Client: What chemical problem does this site on a Pseudomonadota phosphonate transporter pose for a minibinder?

Consultant: It mixes greasy side chains with polar amides, exposed backbone and charges of both signs. A binder has to cover the nonpolar parts without leaving polar groups buried and unpaired. Every structure and every effect on binding here is a computed prediction, not a measurement.

Client: The target sequence is: MQNISHALETLTNEQLNSLDFGVIGFDDEGMVKVYNAYESKVAGLSLESVIDADLFNSVAPCMNNFMVAQKIEDAIDESSELDEIMDYVLTLKMKPTRVKLRLLSSTQLTYSYVLILRS

The 68-residue starting binder is: ELDLIEEEVKEVEKLYKLIKKYDPEIAKTYKKQFDADYEHVGKDPKFTLKAIQFIVKEMENYYKELKQ

Backbone model:
Amino acid sequence: MQNISHALETLTNEQLNSLDFGVIGFDDEGMVKVYNAYESKVAGLSLESVIDADLFNSVAPCMNNFMVAQKIEDAIDESSELDEIMDYVLTLKMKPTRVKLRLLSSTQLTYSYVLILRS
Amino acid sequence: ELDLIEEEVKEVEKLYKLIKKYDPEIAKTYKKQFDADYEHVGKDPKFTLKAIQFIVKEMENYYKELKQ
Repeated sequence: MQNISHALETLTNEQLNSLDFGVIGFDDEGMVKVYNAYESKVAGLSLESVIDADLFNSVAPCMNNFMVAQKIEDAIDESSELDEIMDYVLTLKMKPTRVKLRLLSSTQLTYSYVLILRS
Repeated sequence: ELDLIEEEVKEVEKLYKLIKKYDPEIAKTYKKQFDADYEHVGKDPKFTLKAIQFIVKEMENYYKELKQ
């Protein structure tokens, strides 16, 4: 996961779907635009149900807080760079799982990203 | 909002101790998440309350599962 930030948006769909961690990309309005196969399988949500859905109000309300949603929104609003890794308890549709989240936002990226490493 | 927030502070302290007996690493991570949101209480108490209520509810649900 460490060296993906510069290459993330250059990956083919096949490469994106071969990653061993979850990738969620979303636009400035919070609508999901990127959702890789790893995350779809582990979270039990289809690509069809997640693409263009509201990430923080519908798909992952457990991340609608200061730690994740507000931090990314602030980076977007300030046009600042964000690359932060944190321990997090993720509760989507499944039992609580301790993960590492990586939050990415940059003026050089089309989307903001939440990367999810389940170990 | 401040009165409700103080109730959630009491609840998270109780739930932390209860969950810690079963799953100390998740308990620690939940508490860090709570504290990170709580730091914003002075700036935005309405959103702080919403965020910490979500965490406390998740901890309650998890504790109920641990007891089973």

What does T29I do in the binder's second helix, where T29 lies against the target's strand residues D87, Y88 and V89?

Consultant: It is expected to hurt badly. The variant cannot be placed reliably on the target, so there are no contacts to explain why trading a hydroxyl for more hydrocarbon costs so much here. The starting design remains the parent, the best so far, on which each variant is built.

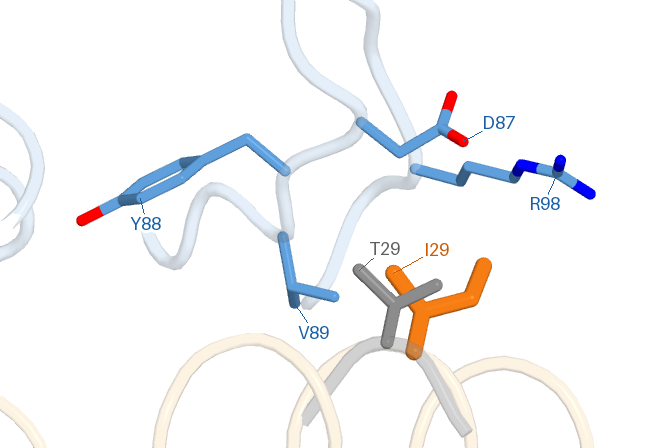
T29I beside target D87, Y88, V89 and R98, with the old side chain gray, the new one orange and target residues blue. Throughout, dashed lines are the polar contacts of just the one model drawn; only those that persist from model to model count as bonds in the text.

Client: What about F47A/K50R in the third helix? F47 covers the target's N64, N65 and F66 loop, while K50 just grazes N64.

Consultant: The pair is expected to hurt, so it is dropped. A47 touches only F66, and R50 still grazes N64. Elsewhere, binder I26 and M59 meet target V89 as Y30 leaves it, and I26 also reaches T97. Losing the ring's broad coverage is a plausible cause, though neither mutation is isolated.

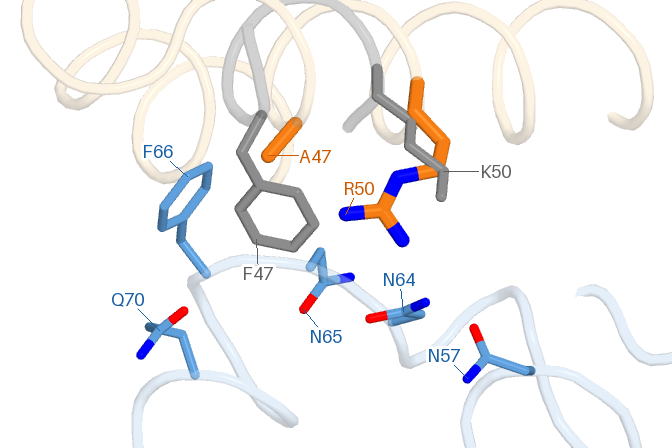
F47A/K50R with target N57, N64, N65, F66 and Q70.

Client: Take E25K/T29S/Q33R/D37E. On the target, E25 touches R98 and T29 the strand. Q33 contacts M67, Y88 and V89, hydrogen-bonding to the V89 backbone, and D37 both touches F66 and bonds to its backbone.

Consultant: This is expected to hurt severely, and no trustworthy complex emerges. Longer side chains may spoil the backbone hydrogen bonds, and lysine may repel R98, but the blame cannot be divided. The parent stays.

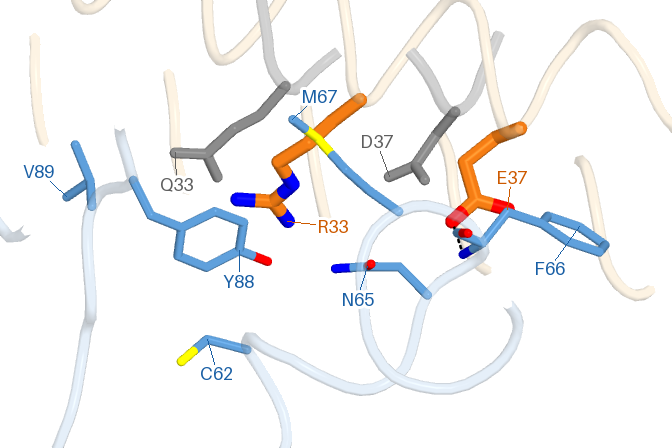
Q33R/D37E with target C62, N65, F66, M67, Y88 and V89.

Client: And K43R? That lysine, in the second helix, makes no lasting contact with the target.

Consultant: That mutation is expected to help, and the variant becomes the parent. R43 rests against target Q70 and forms a salt bridge with D74. The charge is unchanged, so the gain probably comes from arginine's reach and its flat guanidinium group, which pairs well with a carboxylate.

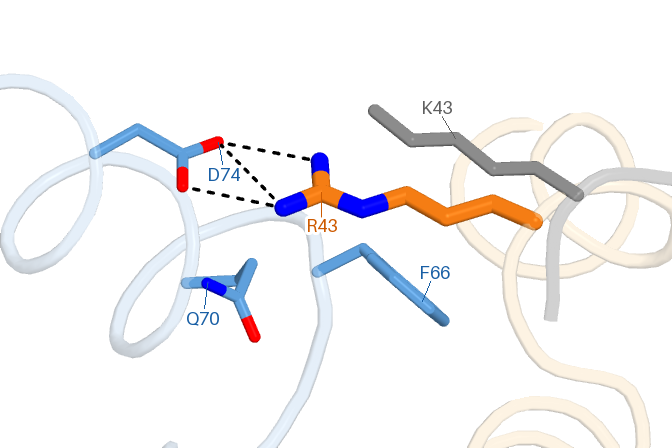
K43R with target F66, Q70 and D74.

Client: How does I26T/T29I/A36S/T48A fare? I26 skims target V89, P96 and R98, and T29 now touches R98 as well as D87, Y88 and V89. A36 sits against M67, and T48 brushes F66.

Consultant: Together they are expected to help, and all are carried forward. T26 contacts V89 and hydrogen-bonds to R98, S36 adds a bond to the M67 backbone, and I29 and A48 keep their predecessors' neighbors. Binder D23 gains a salt bridge to R98, while Q33 loses its packing against V89 and D37 a bond to the M67 backbone. The new polar pairings may explain the gain, but no single mutation earns the credit. T29I was damaging alone, so its effect evidently depends on context.

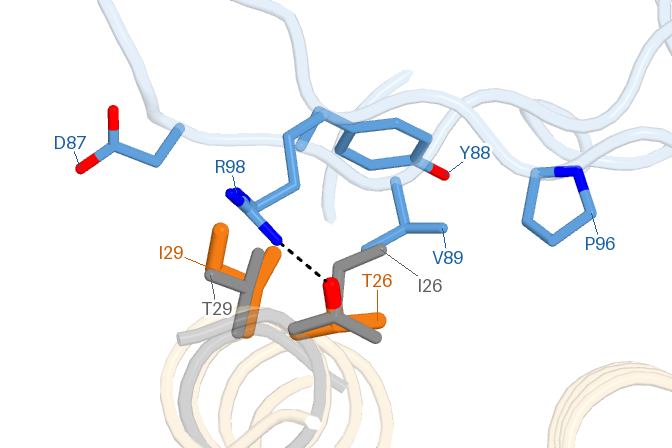
T29I/I26T with target D87, Y88, V89, P96 and R98.

Client: Consider Q33N/N61R. Q33 touches target M67 and Y88 and bonds to the V89 backbone; the binder's N61 has no regular partner.

Consultant: Little change is expected, and the parent is kept. The shorter N33 hydrogen-bonds to target N65 instead and still touches M67. R61 bonds to the M94 backbone, and binder K32 meets M67. However, S36 loses M67 and T26 loses V89, so gains and losses may cancel.

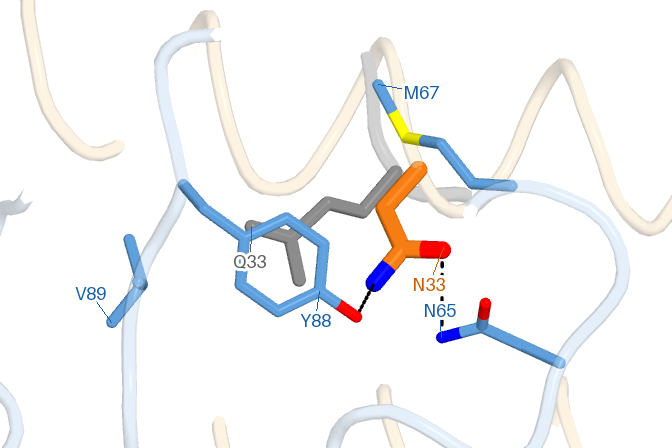
Q33N with target N65, M67, Y88 and V89.

Client: What happens with E25K/F47M, given that E25 lies against target R98 and F47 spans N64, N65 and F66?

Consultant: These are expected to hurt and are left behind. K25 still touches R98, placing like charges together. M47 retains N65 and F66 but misses N64, and binder S36 stops touching M67. Either the charge reversal or the missing ring could be responsible.

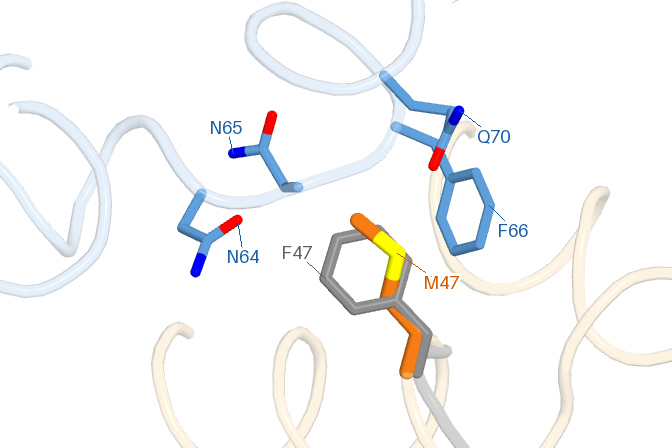
F47M with target N64, N65, F66 and Q70.

Client: How about F54D? That third-helix ring rests on the target's helical P61 and C62.

Consultant: Predicted binding is about the same, so the parent keeps F54. D54 has no persistent contact with the target, which suggests that the ring's packing contributes little. A visible contact need not be an important one.

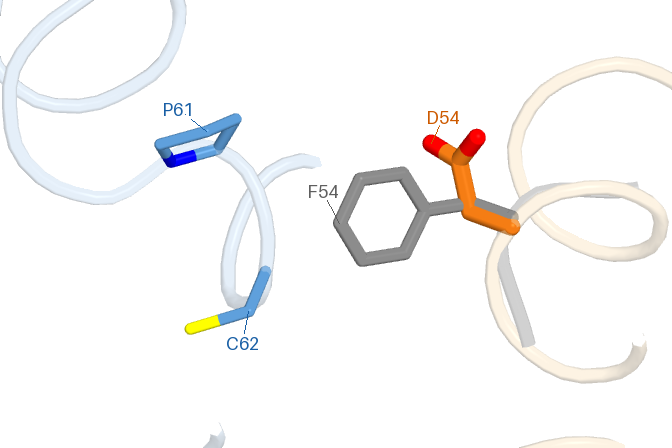
F54D with target P61 and C62.

Client: What of D23E/S36P/R43F/E58Q? D23 pairs with target R98, S36 touches M67 and bonds to its backbone, R43 engages Q70 and D74, and E58 contacts and hydrogen-bonds to T91.

Consultant: Expect this to hurt greatly; the binder finds no dependable position, and the variant is discarded. Proline can disrupt a helix, and phenylalanine cannot form a salt bridge with D74. Both are reasonable suspects, with neither examined alone.

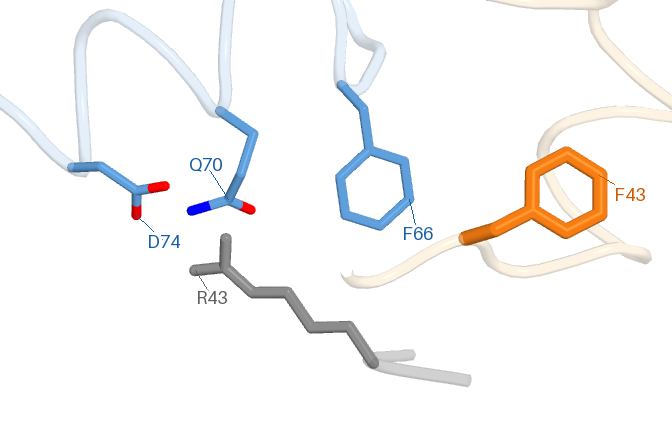
R43F with target F66, Q70 and D74, the variant laid onto the parent's pose.

Client: And D44A, in the loop between the second and third helices? D44 only brushes target F66.

Consultant: It is expected to hurt a great deal, so D44 stays. A44 has no consistent target contact, and the binder shifts. Its D23 and E25 let go of R98, and I29 leaves Y88, while Q33, F47 and A51 pick up V89, N57 and P61 respectively. The aspartate's faint contact hardly explains this; it may instead shape the loop that aligns the helices.

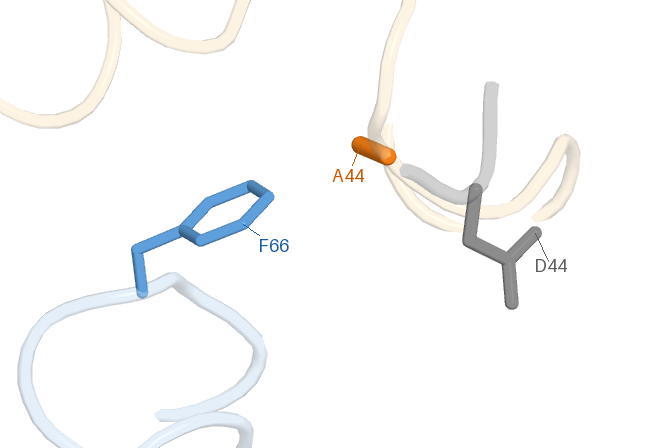
D44A with target F66, the old binder laid onto the new pose.

Client: What do you make of F47T/E65K? F47 covers target N64, N65 and F66, and the binder's E65 skims M94 and P96.

Consultant: The combination is expected to hurt heavily and is not kept. K65 gains a hydrogen bond to the M94 backbone, but T47 touches only F66, and binder T26 loses V89. As with alanine, a small residue at 47 leaves the asparagines uncovered, although E65K could share the blame.

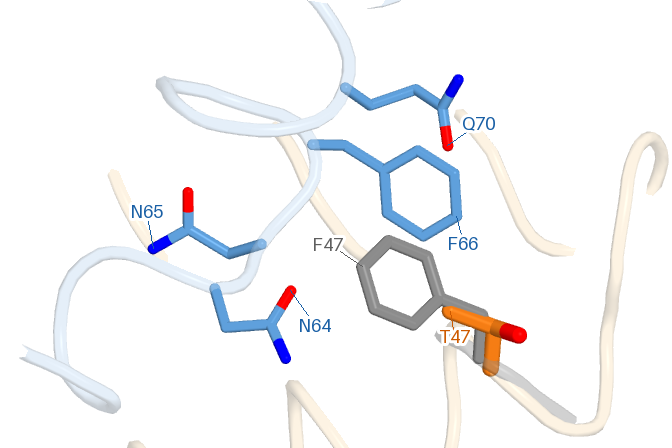
F47T with target N64, N65, F66 and Q70.

Client: Then there is Y30M/E58A. Y30 leans on target V89, while E58 touches T91 and hydrogen-bonds to it.

Consultant: This variant is expected to help and takes over as the parent. M30 keeps V89 and A58 keeps T91, although the hydrogen bond to T91 disappears, as does that from binder S36 to the M67 backbone. The contacts do not explain the gain. Flexible methionine might fit better, or alanine might stabilize the helix and avoid burying a charge.

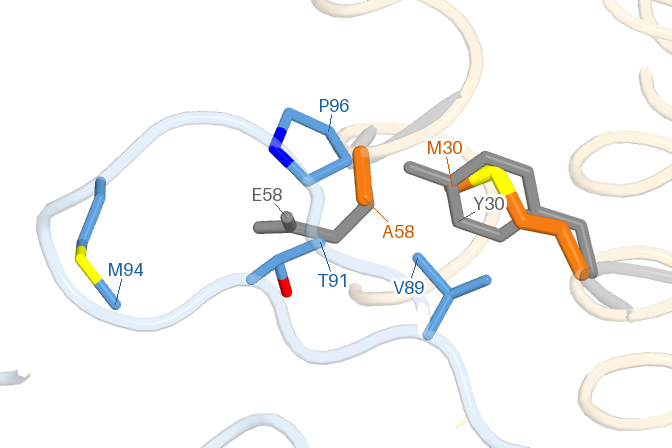
Y30M/E58A with target V89, T91, M94 and P96.

Client: What about A48I? This third-helix alanine makes only glancing contact with target F66.

Consultant: A48I is expected to hurt substantially, and alanine is retained. I48 does pack against F66, so more contact is no guarantee of improvement. Since earlier parents accommodated threonine here, isoleucine's extra bulk may crowd the loop.

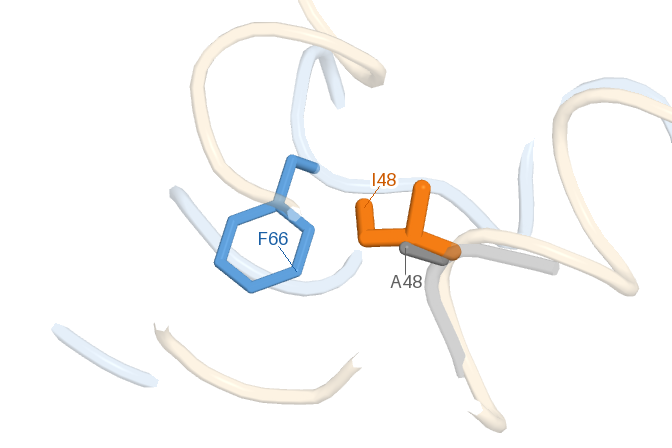
A48I with target F66.

Client: How does D23T/F47L compare? D23 has its salt bridge to target R98, and F47 lies across N64, N65 and F66.

Consultant: The pair is expected to hurt sharply, leaving no credible bound arrangement, so the parent stands. Threonine lacks the charge and leucine the flat aromatic face; either loss could matter.

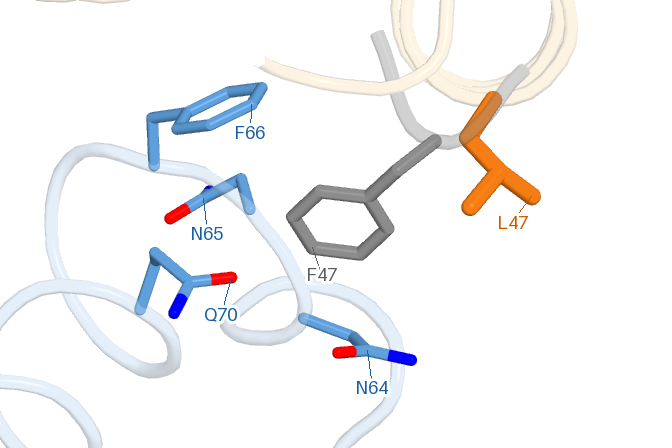
F47L with target N64, N65, F66 and Q70, the variant laid onto the parent's pose.

Client: And A51Y, where the third helix brings an alanine against target N65?

Consultant: That is also expected to hurt badly, and it is set aside. The prediction cannot settle on a binding mode. Where a methyl group already reaches the target, there is probably no room for tyrosine.

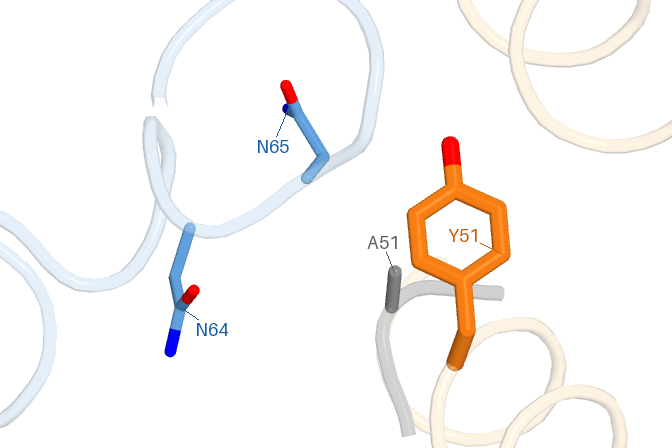
A51Y with target N64 and N65.

Client: What does I29F/S36D/F47W/Y62E do? I29 contacts target D87, Y88, V89 and R98, S36 touches M67, F47 covers N64 through F66, and Y62 rests on P96.

Consultant: It is expected to hurt severely, with no convincing complex, so the parent is unchanged. Larger rings might crowd the interface, and the new carboxylates would face nonpolar residues, but these causes cannot be separated.

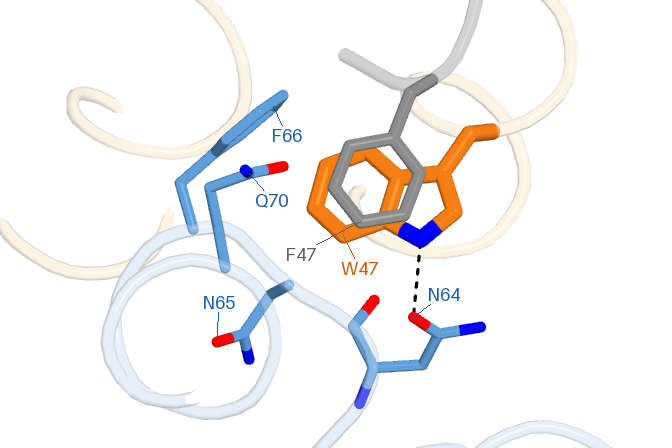
F47W with target N64, N65, F66 and Q70.

Client: Which design comes out best overall?

Consultant: The one carrying I26T/T29I/Y30M/A36S/K43R/T48A/E58A. Its predicted binding is far better than the start's, and its interface is modelled with confidence.

Its sequence is: ELDLIEEEVKEVEKLYKLIKKYDPETAKIMKKQFDSDYEHVGRDPKFALKAIQFIVKAMENYYKELKQ

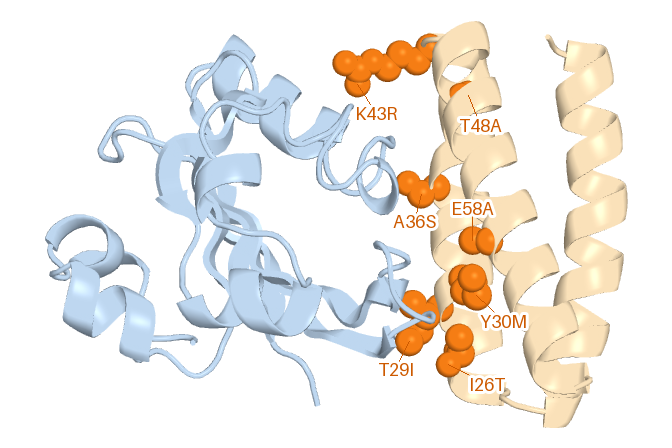
The whole final complex, target pale blue and binder pale orange, with side chains that differ from the start as orange spheres.

Client: So what does this target want from a binder?

Consultant: The predictions favor complementary charges on either side of a closely fitted middle. Binder R43 pairing with target D74 is the clearest single gain, while acidic D23 and E25 and the T26 hydroxyl gather around target R98. Between them, nonpolar I29 and M30 cover V89, though isoleucine is favored only alongside other mutations. Q33 and D37 bond to the backbone of target V89 and F66, and small S36 and A58 sit against M67 and T91.

Over the target's N64 to F66 loop, they favor phenylalanine at binder position 47, although every replacement came with other mutations. They also favor keeping D44 in the binder's own loop, whereas its F54 appears replaceable. Avoid bulk at 48 and 51, and be wary of positive charge facing R98 or proline within the second helix.